# Mutating a minibinder against a Sphingobacterium HPt domain

The target was an HPt (histidine phosphotransfer) domain-containing protein from Sphingobacterium, and the sequence used may represent just one domain of it.

Target sequence: MNTNYSIIKTNIIQENMMSNPDLIKQFLTLYQTQLPVDFKALNDAISRGDFKDIANKAHHIKPTMIYIGANEQQKKLQKIESAAQSKNSSEIQILFKELEKDYETLTDEIDLYLKHL

The binder was a 92-residue minibinder with this starting sequence: SIREFYQKKLYRKLEEYFSKYEKKFNALEFFAKLIVRQMLAKAKSEEELEELVEEFEEEFEEFVENMENAEKAEEEEEFVKFLKKLIELLNR

The two are predicted to dock like this:
């Protein structure tokens, strides 16, 4: 039961990492390093209005959400990718604003989970 | 860039090998790719980059041989062993 987590699913992370605490810790530590880089790249692409790059960056982040069980965030990234392909700037901005809030929560949740491993 | 070229090369090796397992090892494959990305990002020269690629290829060949000799129940352990060796390489 994920009583302290609204974004990550600890049972999914456990299943994906063979219930190996050392693997989970190392995976999430590397993930913490990479997530800010990837999110900044998407943010920068949106700021420039570069629809091709927005689609590419959103596409790149989607699998990272799958493996921590962040299904709603994966769906938002898919919608951003689709909106970029159709050049729908207003939809991209709305979805990204929601993702920014999710990203803040996600960062806190990974920190919390790492402390209890 | 040369770094992106090697990252794509090592990703392809992982993808081609694990395609025969369908989706069984997708999370562990993703983890291996994450290690590769960060390992190559730390290289300070083209020479160091090439050395890391060569070391990955040696570890990958050993991993493939071990997987081919493993019982089905042992395959997850072999992948875990491979990941731990890649993490050691990343942290050197």
């Amino acid at each position: 039961m994920n009583t302290n987590y609204s974004i990550i699913k600890t049972n999914i992370i456990q299943e994906n990492m063979m219930s190996n605490p050392d693997l989970i810790k190392q995976f999430l530590t590397l993930y913490q390093t990479q997530l800010p880089v990837d999110f900044k790249a998407l943010n920068d692409a949106i700021s420039r209005g570069d629809f091709k790059d927005i689609a590419n960056k959103a596409h790149h982040i989607k699998p990272t959400m799958i493996y921590i069980g962040a299904n709603e965030q994966q769906k938002k990234l898919q919608k951003i990718e689709s909106a970029a392909q159709s050049k729908n700037s207003s939809e991209i901005q709305i979805l990204f604003k929601e993702l920014e809030k999710d990203y803040e929560t996600l960062t806190d949740e990974i920190d919390l989970y790492l402390k209890h491993l | 860039s040369i770094r992106e070229f090697y990252q794509k090369k090592l990703y392809r090796k992982l993808e081609e090998y694990f395609s025969k397992y369908e989706k069984k090892f997708n999370a562990l494959e993703f983890f291996a790719k994450l290690i590769v990305r960060q390992m190559l990002a730390k290289a300070k020269s083209e020479e160091e980059l090439e050395e890391l690629v060569e070391e990955f290829e040696e570890e990958f060949e050993e991993f493939v041989e071990n997987m081919e000799n493993a019982e089905k129940a042992e395959e997850e352990e072999e992948f875990v062993k491979f990941l731990k060796k890649l993490i050691e390489l990343l942290n050197r």

The site on the target was mostly helical. It offered hydrophobic and aromatic side chains, including Met17, Leu23, Phe27, Leu30, Tyr31 and Tyr67, alongside polar ones such as Gln26, Gln34, Asp38, His60 and Thr64. A loop contributed Met18 and Asn20. The binder met this surface with its second and fourth helices.

However plausible they seem, all the structures and binding effects here were computed, not measured. Each step made one mutation in the binder and compared the variant with its parent, the best design up to that point.

## Step 1: Leu34 to Ile

With Leu34 changed to Ile, predicted affinity for the target decreased. Leu34, on helix 2, had lain against the target's Phe27, Leu30 and Gln34, whereas Ile kept only Leu30. Isoleucine is equally hydrophobic but branches nearer the backbone, so it probably lacked the shape to cover the same surface. The starting design remained the parent.

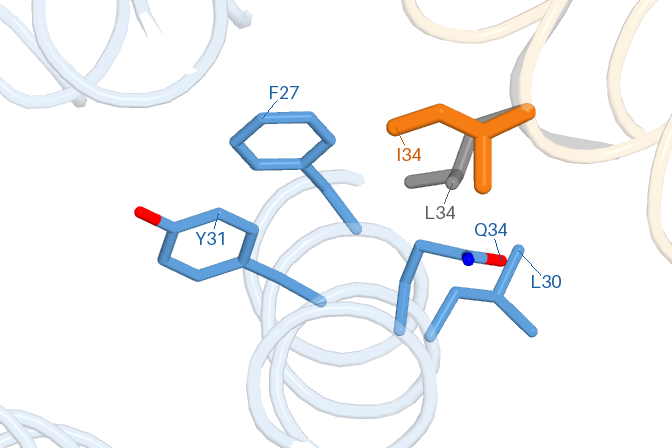
Leu34 to Ile beside target Phe27, Leu30, Tyr31 and Gln34, with the old side chain gray, the new one orange and the target's residues blue. Only one of the repeated predictions is pictured each time, with dashes for its possible hydrogen bonds; only those that persist from model to model count as bonds in the text.

## Step 2: Glu76 to Met

As far as predicted binding went, Glu76 to Met was neutral. Both side chains rested on the target's Met18 from helix 4. Glutamate has a short hydrocarbon stem of its own, and making the whole side chain nonpolar apparently added little. The mutation was not kept.

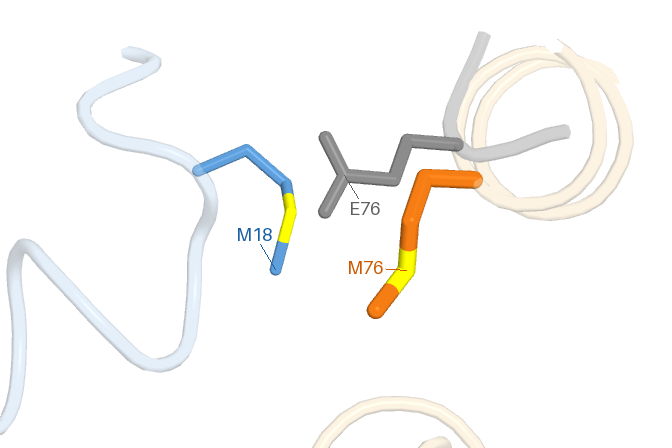
Glu76 to Met beside target Met18.

## Step 3: Asn26 to Lys

The predicted effect of Asn26 to Lys was that binding became neither stronger nor weaker. This helix 2 position touched the target's Tyr67 before and after, and the new positive charge found no salt-bridge partner. The parent kept Asn26.

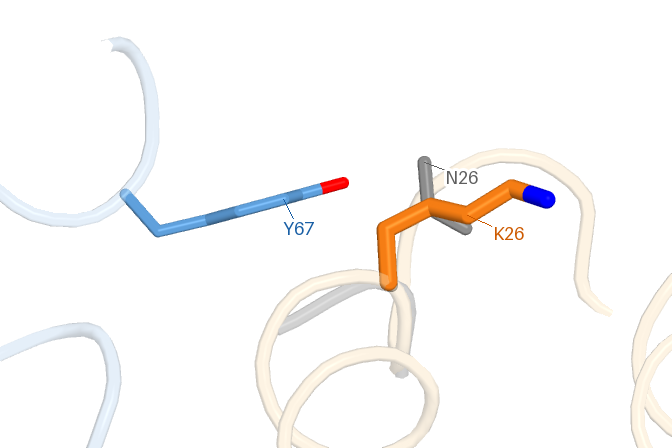
Asn26 to Lys beside target Tyr67.

## Step 4: Arg37 to Lys

For Arg37 to Lys, the computed verdict was no difference. From helix 2, arginine had formed a salt bridge with the target's Asp38, hydrogen-bonded to its His60 and leaned on its Gln34. Lysine retained only the Gln34 contact, so those polar interactions seemed to be worth little in this parent. Arg37 stayed.

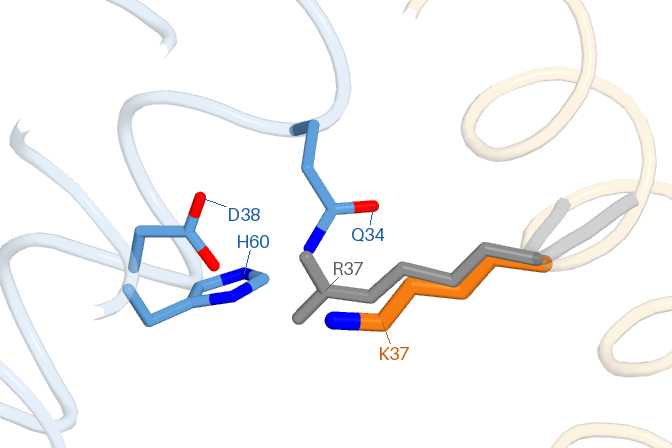
Arg37 to Lys among target Gln34, Asp38 and His60.

## Step 5: Phe30 to Trp

The Phe30 to Trp variant was predicted to bind about as tightly as the parent. Phe30, on helix 2, sat against the target's Phe27, Thr64 and Tyr67. The larger indole ring kept these neighbors and also reached the target's Tyr31. There seemed to be room for it but no reward, and Phe30 was retained.

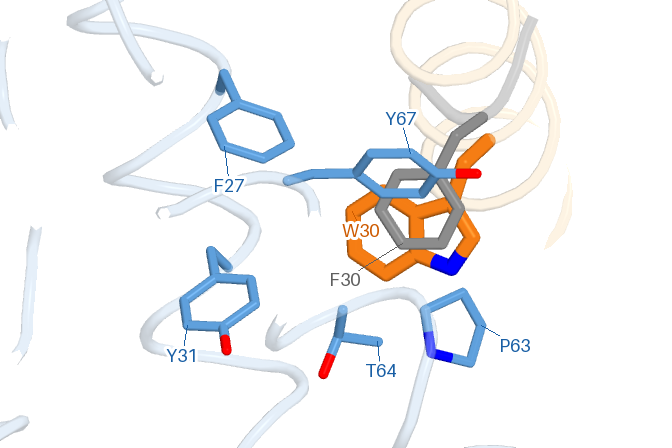
Phe30 to Trp among target Phe27, Tyr31, Pro63, Thr64 and Tyr67.

## Step 6: Leu34 to Tyr

Changing Leu34 to Tyr increased the modelled affinity. Tyrosine gave up leucine's contact with the target's Phe27, kept Leu30 and Gln34, and extended to Tyr31, Asp38, His60 and Thr64, hydrogen-bonding to Asp38. The binder's Gln38 also gained a hydrogen bond to target Asp38, while the binder's Arg37 lost its salt bridge there.

A long ring with a hydroxyl tip plausibly suited a surface that ran from hydrophobic to polar. This variant became the parent.

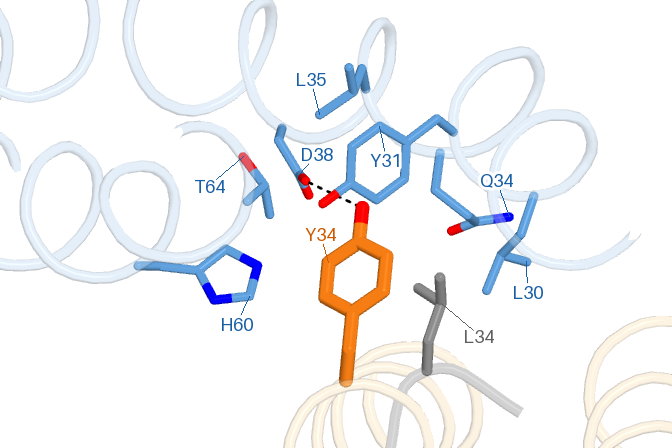
Leu34 to Tyr among target Leu30, Tyr31, Gln34, Leu35, Asp38, His60 and Thr64.

## Step 7: Ala27 to Gly

For predicted binding, Ala27 to Gly was neutral. Alanine, on helix 2, had nestled against the target's Asn16 and Tyr67; glycine only grazed these and Met17. The binder's Tyr34 also lost its hydrogen bond to target Asp38 and its contact with His60, while the binder's Arg37 regained its salt bridge. Those Tyr34 interactions could evidently lapse without a net predicted penalty. Ala27 stayed.

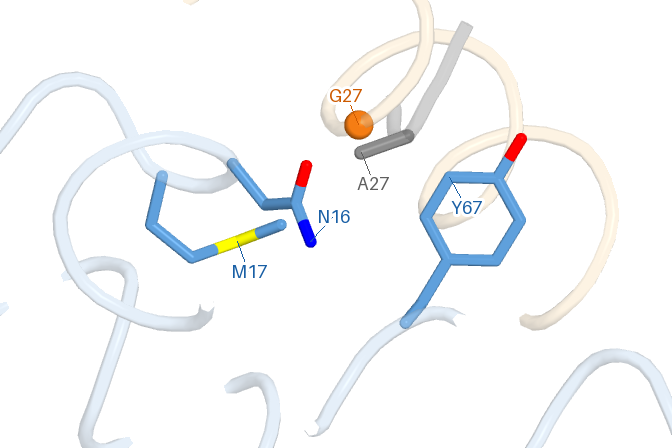
Ala27 to Gly beside target Asn16, Met17 and Tyr67.

## Step 8: Leu28 to Trp

Leu28 to Trp was expected to weaken binding. In the parent, this helix 2 leucine touched the target's Met18 and Leu23. Tryptophan kept only Met18, the binder shifted on the target, and the binder's Phe25 came away from Met18. The bulky ring probably could not be accommodated in the original pose, and it was not adopted.

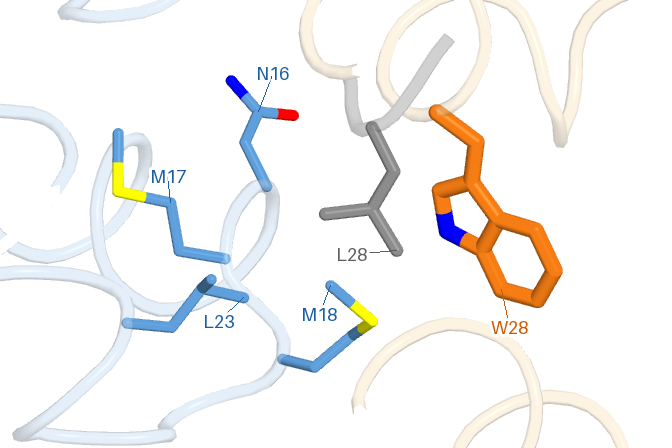
Leu28 to Trp among target Asn16, Met17, Met18 and Leu23.

## Step 9: Tyr34 to Asp

The computed verdict on Tyr34 to Asp was far worse. Aspartate made a hydrogen bond to the target's Tyr31 but lost all of tyrosine's packing, from Leu30 across to His60 and Thr64. The binder's Gln38 also lost its hydrogen bonds to target Gln34 and Asp38. A short, charged group likely left this partly hydrophobic surface poorly covered. Tyr34 remained.

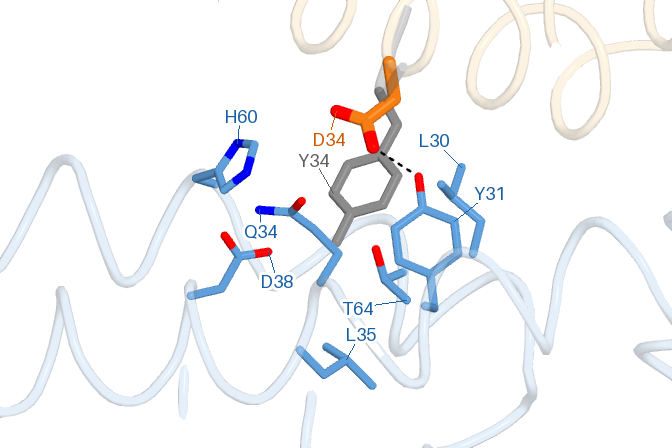
Tyr34 to Asp among target Leu30, Tyr31, Gln34, Leu35, Asp38, His60 and Thr64.

## Step 10: Glu76 to Met, with Tyr34 present

This time the Glu76 to Met variant was predicted to bind less tightly than its parent. Here Glu76 both rested on the target's Met18 and hydrogen-bonded to its Asn20, and methionine preserved only the packing. That hydrogen bond had been absent from the starting design, which may explain why the same mutation was harmless in step 2. Glu76 was kept.

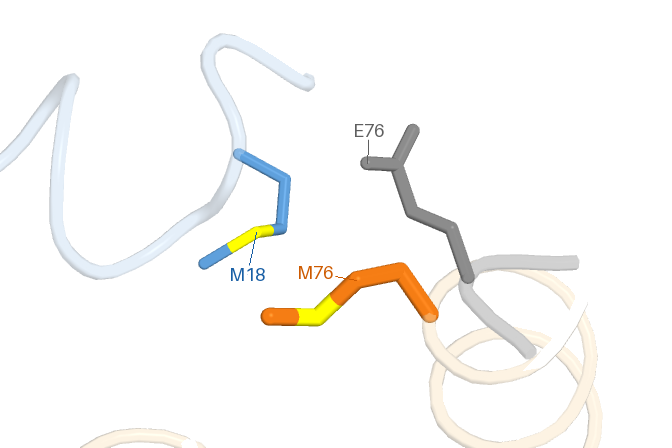
Glu76 to Met beside target Met18, with the old binder laid onto the new pose.

## Step 11: Arg37 to Tyr

Predicted affinity fell when Arg37 became Tyr. Arginine had lain along the target's His60 and hydrogen-bonded to it, though close to the like charge of target Lys57. Tyrosine removed that charge and touched both His60 and target Gln34, but made no hydrogen bond. In this parent, the bond may have mattered more than the repulsion. Arg37 stayed.

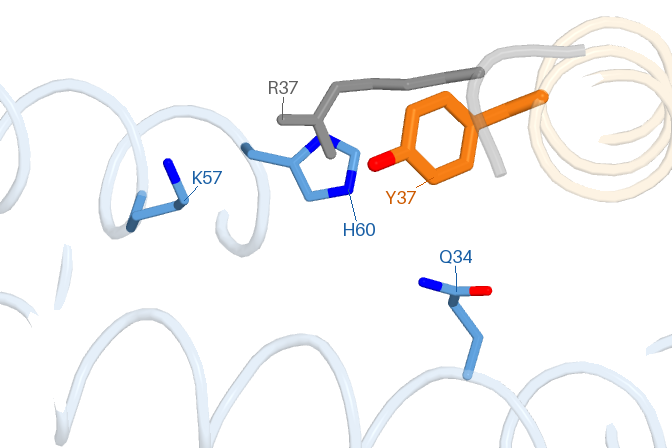
Arg37 to Tyr among target Gln34, Lys57 and His60.

## Step 12: Ala27 to Val

Ala27 to Val was detrimental to modelled binding. Valine touched the same target residues as alanine, Asn16 and Tyr67, so the contacts offered no clear explanation. Since glycine had been tolerated, one reasonable inference was that this spot favored a small residue over a branched one. The parent was unchanged.

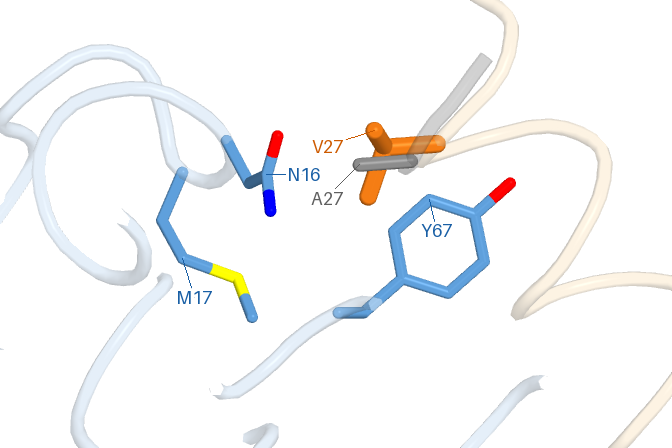
Ala27 to Val beside target Asn16, Met17 and Tyr67.

## Step 13: Leu28 to Phe

The predicted effect of Leu28 to Phe was much weaker binding. Phenylalanine still met the target's Met18 and Leu23, and the only loss elsewhere was a backbone hydrogen bond between binder Lys84 and target Gln26. The contacts did not account for so large a drop, although, as with tryptophan, a rigid ring may have fitted poorly. Leu28 was retained.

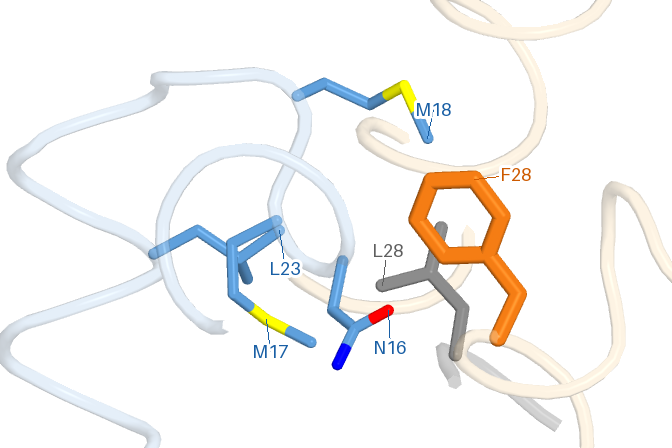
Leu28 to Phe among target Asn16, Met17, Met18 and Leu23.

## Step 14: Ile35 to Asn

For Ile35 to Asn, the prediction was far worse. Isoleucine, on helix 2, had packed against the target's Leu30, which asparagine scarcely reached. The neighboring binder Gln38 also lost its hydrogen bond to target Asp38. A polar amide was probably a poor partner for leucine, and asparagine also tends to favor helices less than isoleucine does. Ile35 stayed.

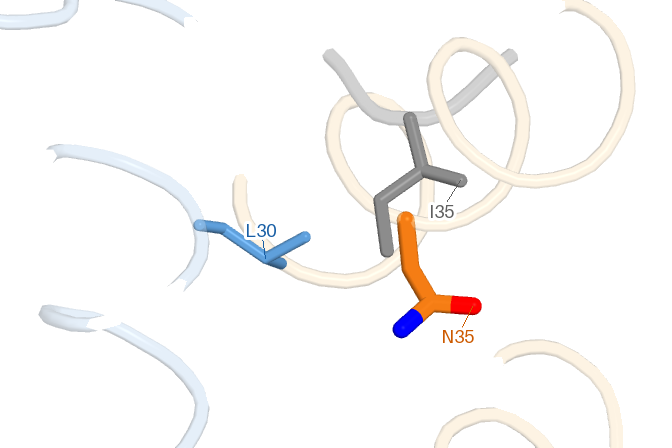
Ile35 to Asn beside target Leu30.

## Step 15: Leu28 to Glu

The Leu28 to Glu variant was expected to bind less tightly than the parent. Glutamate held on to the target's Met18 but lost Leu23, and its charge found no partner among these nonpolar residues. Taken with the aromatic variants, this suggested that the position needed both hydrophobicity and something like leucine's shape. Leu28 again remained.

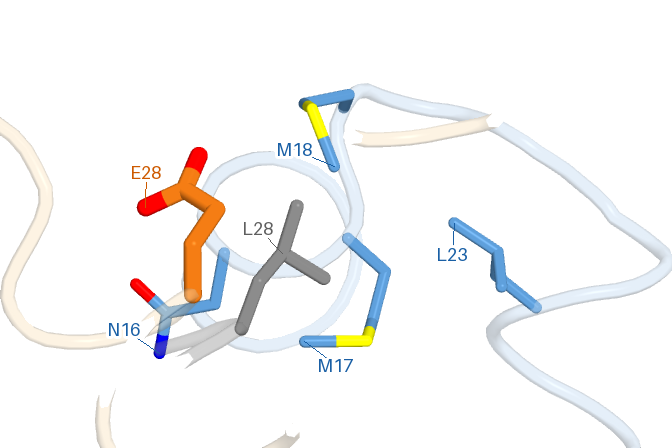
Leu28 to Glu among target Asn16, Met17, Met18 and Leu23.

## Step 16: Arg37 to Lys, with Tyr34 present

In this parent, Arg37 to Lys lowered the predicted affinity. Arginine's packing and hydrogen bond with the target's His60 disappeared, and lysine made no lasting contact with the target. In step 4, lysine had at least kept hold of target Gln34. Arginine's flat guanidinium group seemed to matter more once Tyr34 was present and Arg37 lay against His60. It was kept.

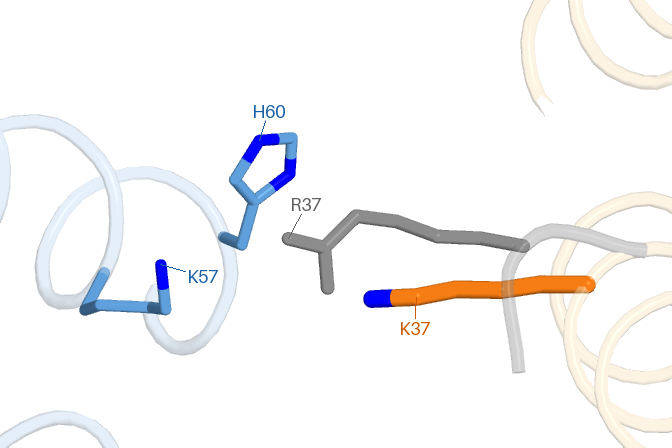
Arg37 to Lys beside target Lys57 and His60.

## Step 17: Phe31 to Glu

As far as computed binding went, Phe31 to Glu was strongly detrimental. From helix 2, phenylalanine had covered the target's Met17, Gln26, Phe27 and Leu30; glutamate touched only Phe27. Besides losing that packing, the variant probably paid for moving a carboxylate out of water into a largely hydrophobic patch. The parent was unchanged.

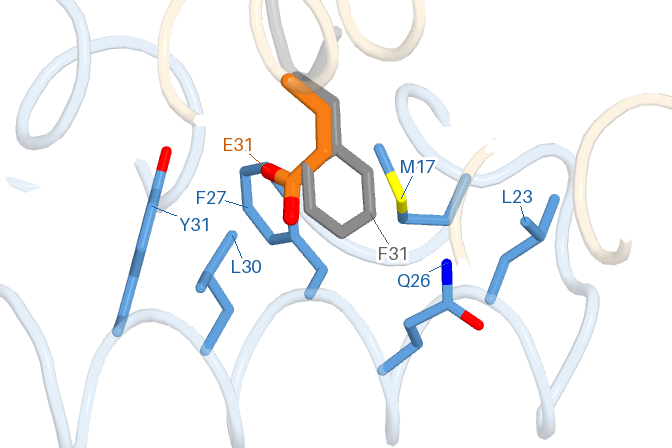
Phe31 to Glu among target Met17, Leu23, Gln26, Phe27, Leu30 and Tyr31.

## Step 18: Phe31 to Met

The predicted effect of Phe31 to Met was stronger binding. Methionine kept the target's Gln26, Phe27 and Leu30 but gave up Met17, and the backbone hydrogen bond between binder Lys84 and target Gln26 was lost. No new contact explained the gain. A flexible side chain that, unlike glutamate, remained nonpolar may simply have settled into the patch more comfortably. This variant became the parent.

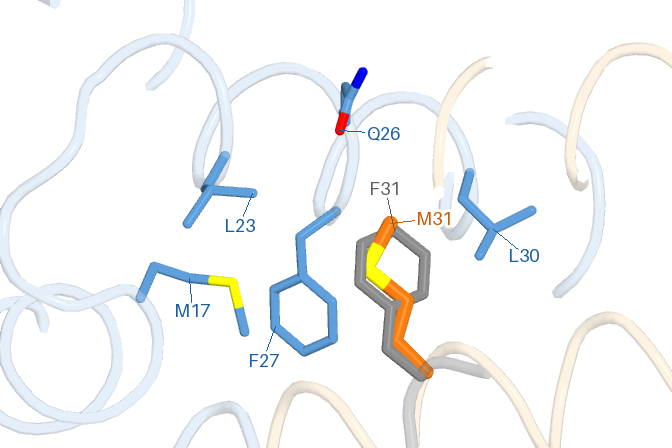
Phe31 to Met among target Met17, Leu23, Gln26, Phe27 and Leu30.

## Step 19: Tyr34 to His

The computed verdict on Tyr34 to His was far worse. Histidine still touched the target's Leu30 and Gln34 but no longer reached Asp38, His60 or Thr64, and the hydrogen bonds to Asp38 from binder positions 34 and 38 both disappeared. A polar ring was apparently not enough without tyrosine's length. Tyr34 stayed.

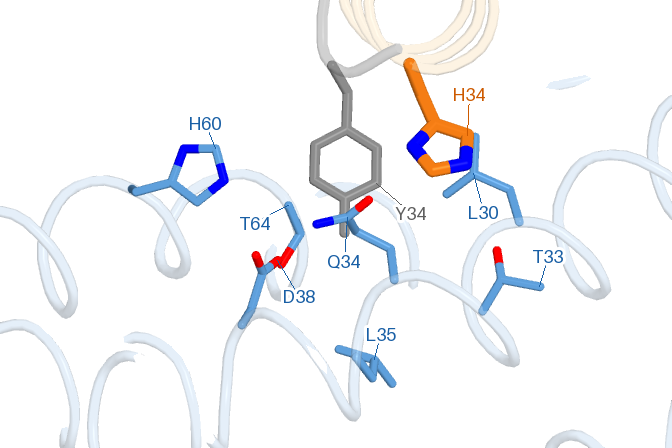
Tyr34 to His among target Leu30, Thr33, Gln34, Leu35, Asp38, His60 and Thr64.

## The final design

The best design was the one from step 18, carrying Leu34 to Tyr and Phe31 to Met. It was predicted to bind far better than the starting design, and its interface was modelled with confidence.

Final sequence: SIREFYQKKLYRKLEEYFSKYEKKFNALEFMAKYIVRQMLAKAKSEEELEELVEEFEEEFEEFVENMENAEKAEEEEEFVKFLKKLIELLNR

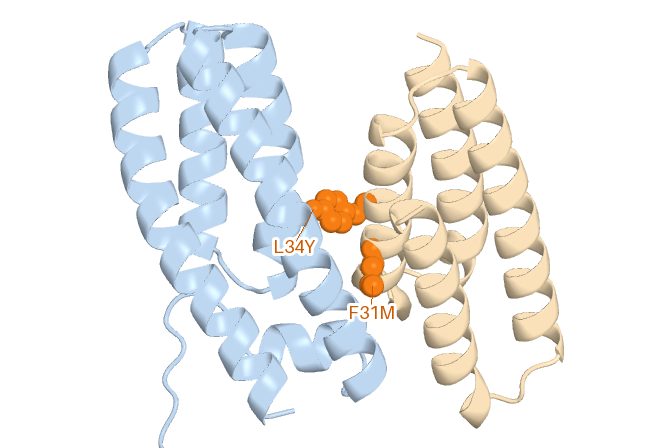
The whole final complex, with the target pale blue, the binder pale orange and the side chains that differ from the start shown as orange spheres.

## What this target wants from a binder

The predictions favored an interface carried mainly by binder helix 2, with nonpolar side chains over the target's Leu23, Phe27 and Leu30. They preferred leucine at binder position 28, methionine at 31 and isoleucine at 35. Position 30 accepted either phenylalanine or tryptophan, while position 27 did best with alanine or glycine.

Toward the polar end of the site, they favored tyrosine at binder position 34, long enough to span from target Leu30 to Asp38 and His60. With that tyrosine in place, they also favored arginine at 37 against target His60 and, on helix 4, glutamate at 76 beside target Met18 and Asn20. The binder's Gln38 added hydrogen bonds but was never varied.

The changes to avoid, according to the predictions, were acidic residues at binder positions 28, 31 and 34, aromatic rings at 28, valine at 27, asparagine at 35, and shorter side chains in place of Tyr34. Substitutions at 37 and 76 that looked harmless in the starting design became unfavorable once Tyr34 was present, so tolerance in one parent was no guarantee for the next.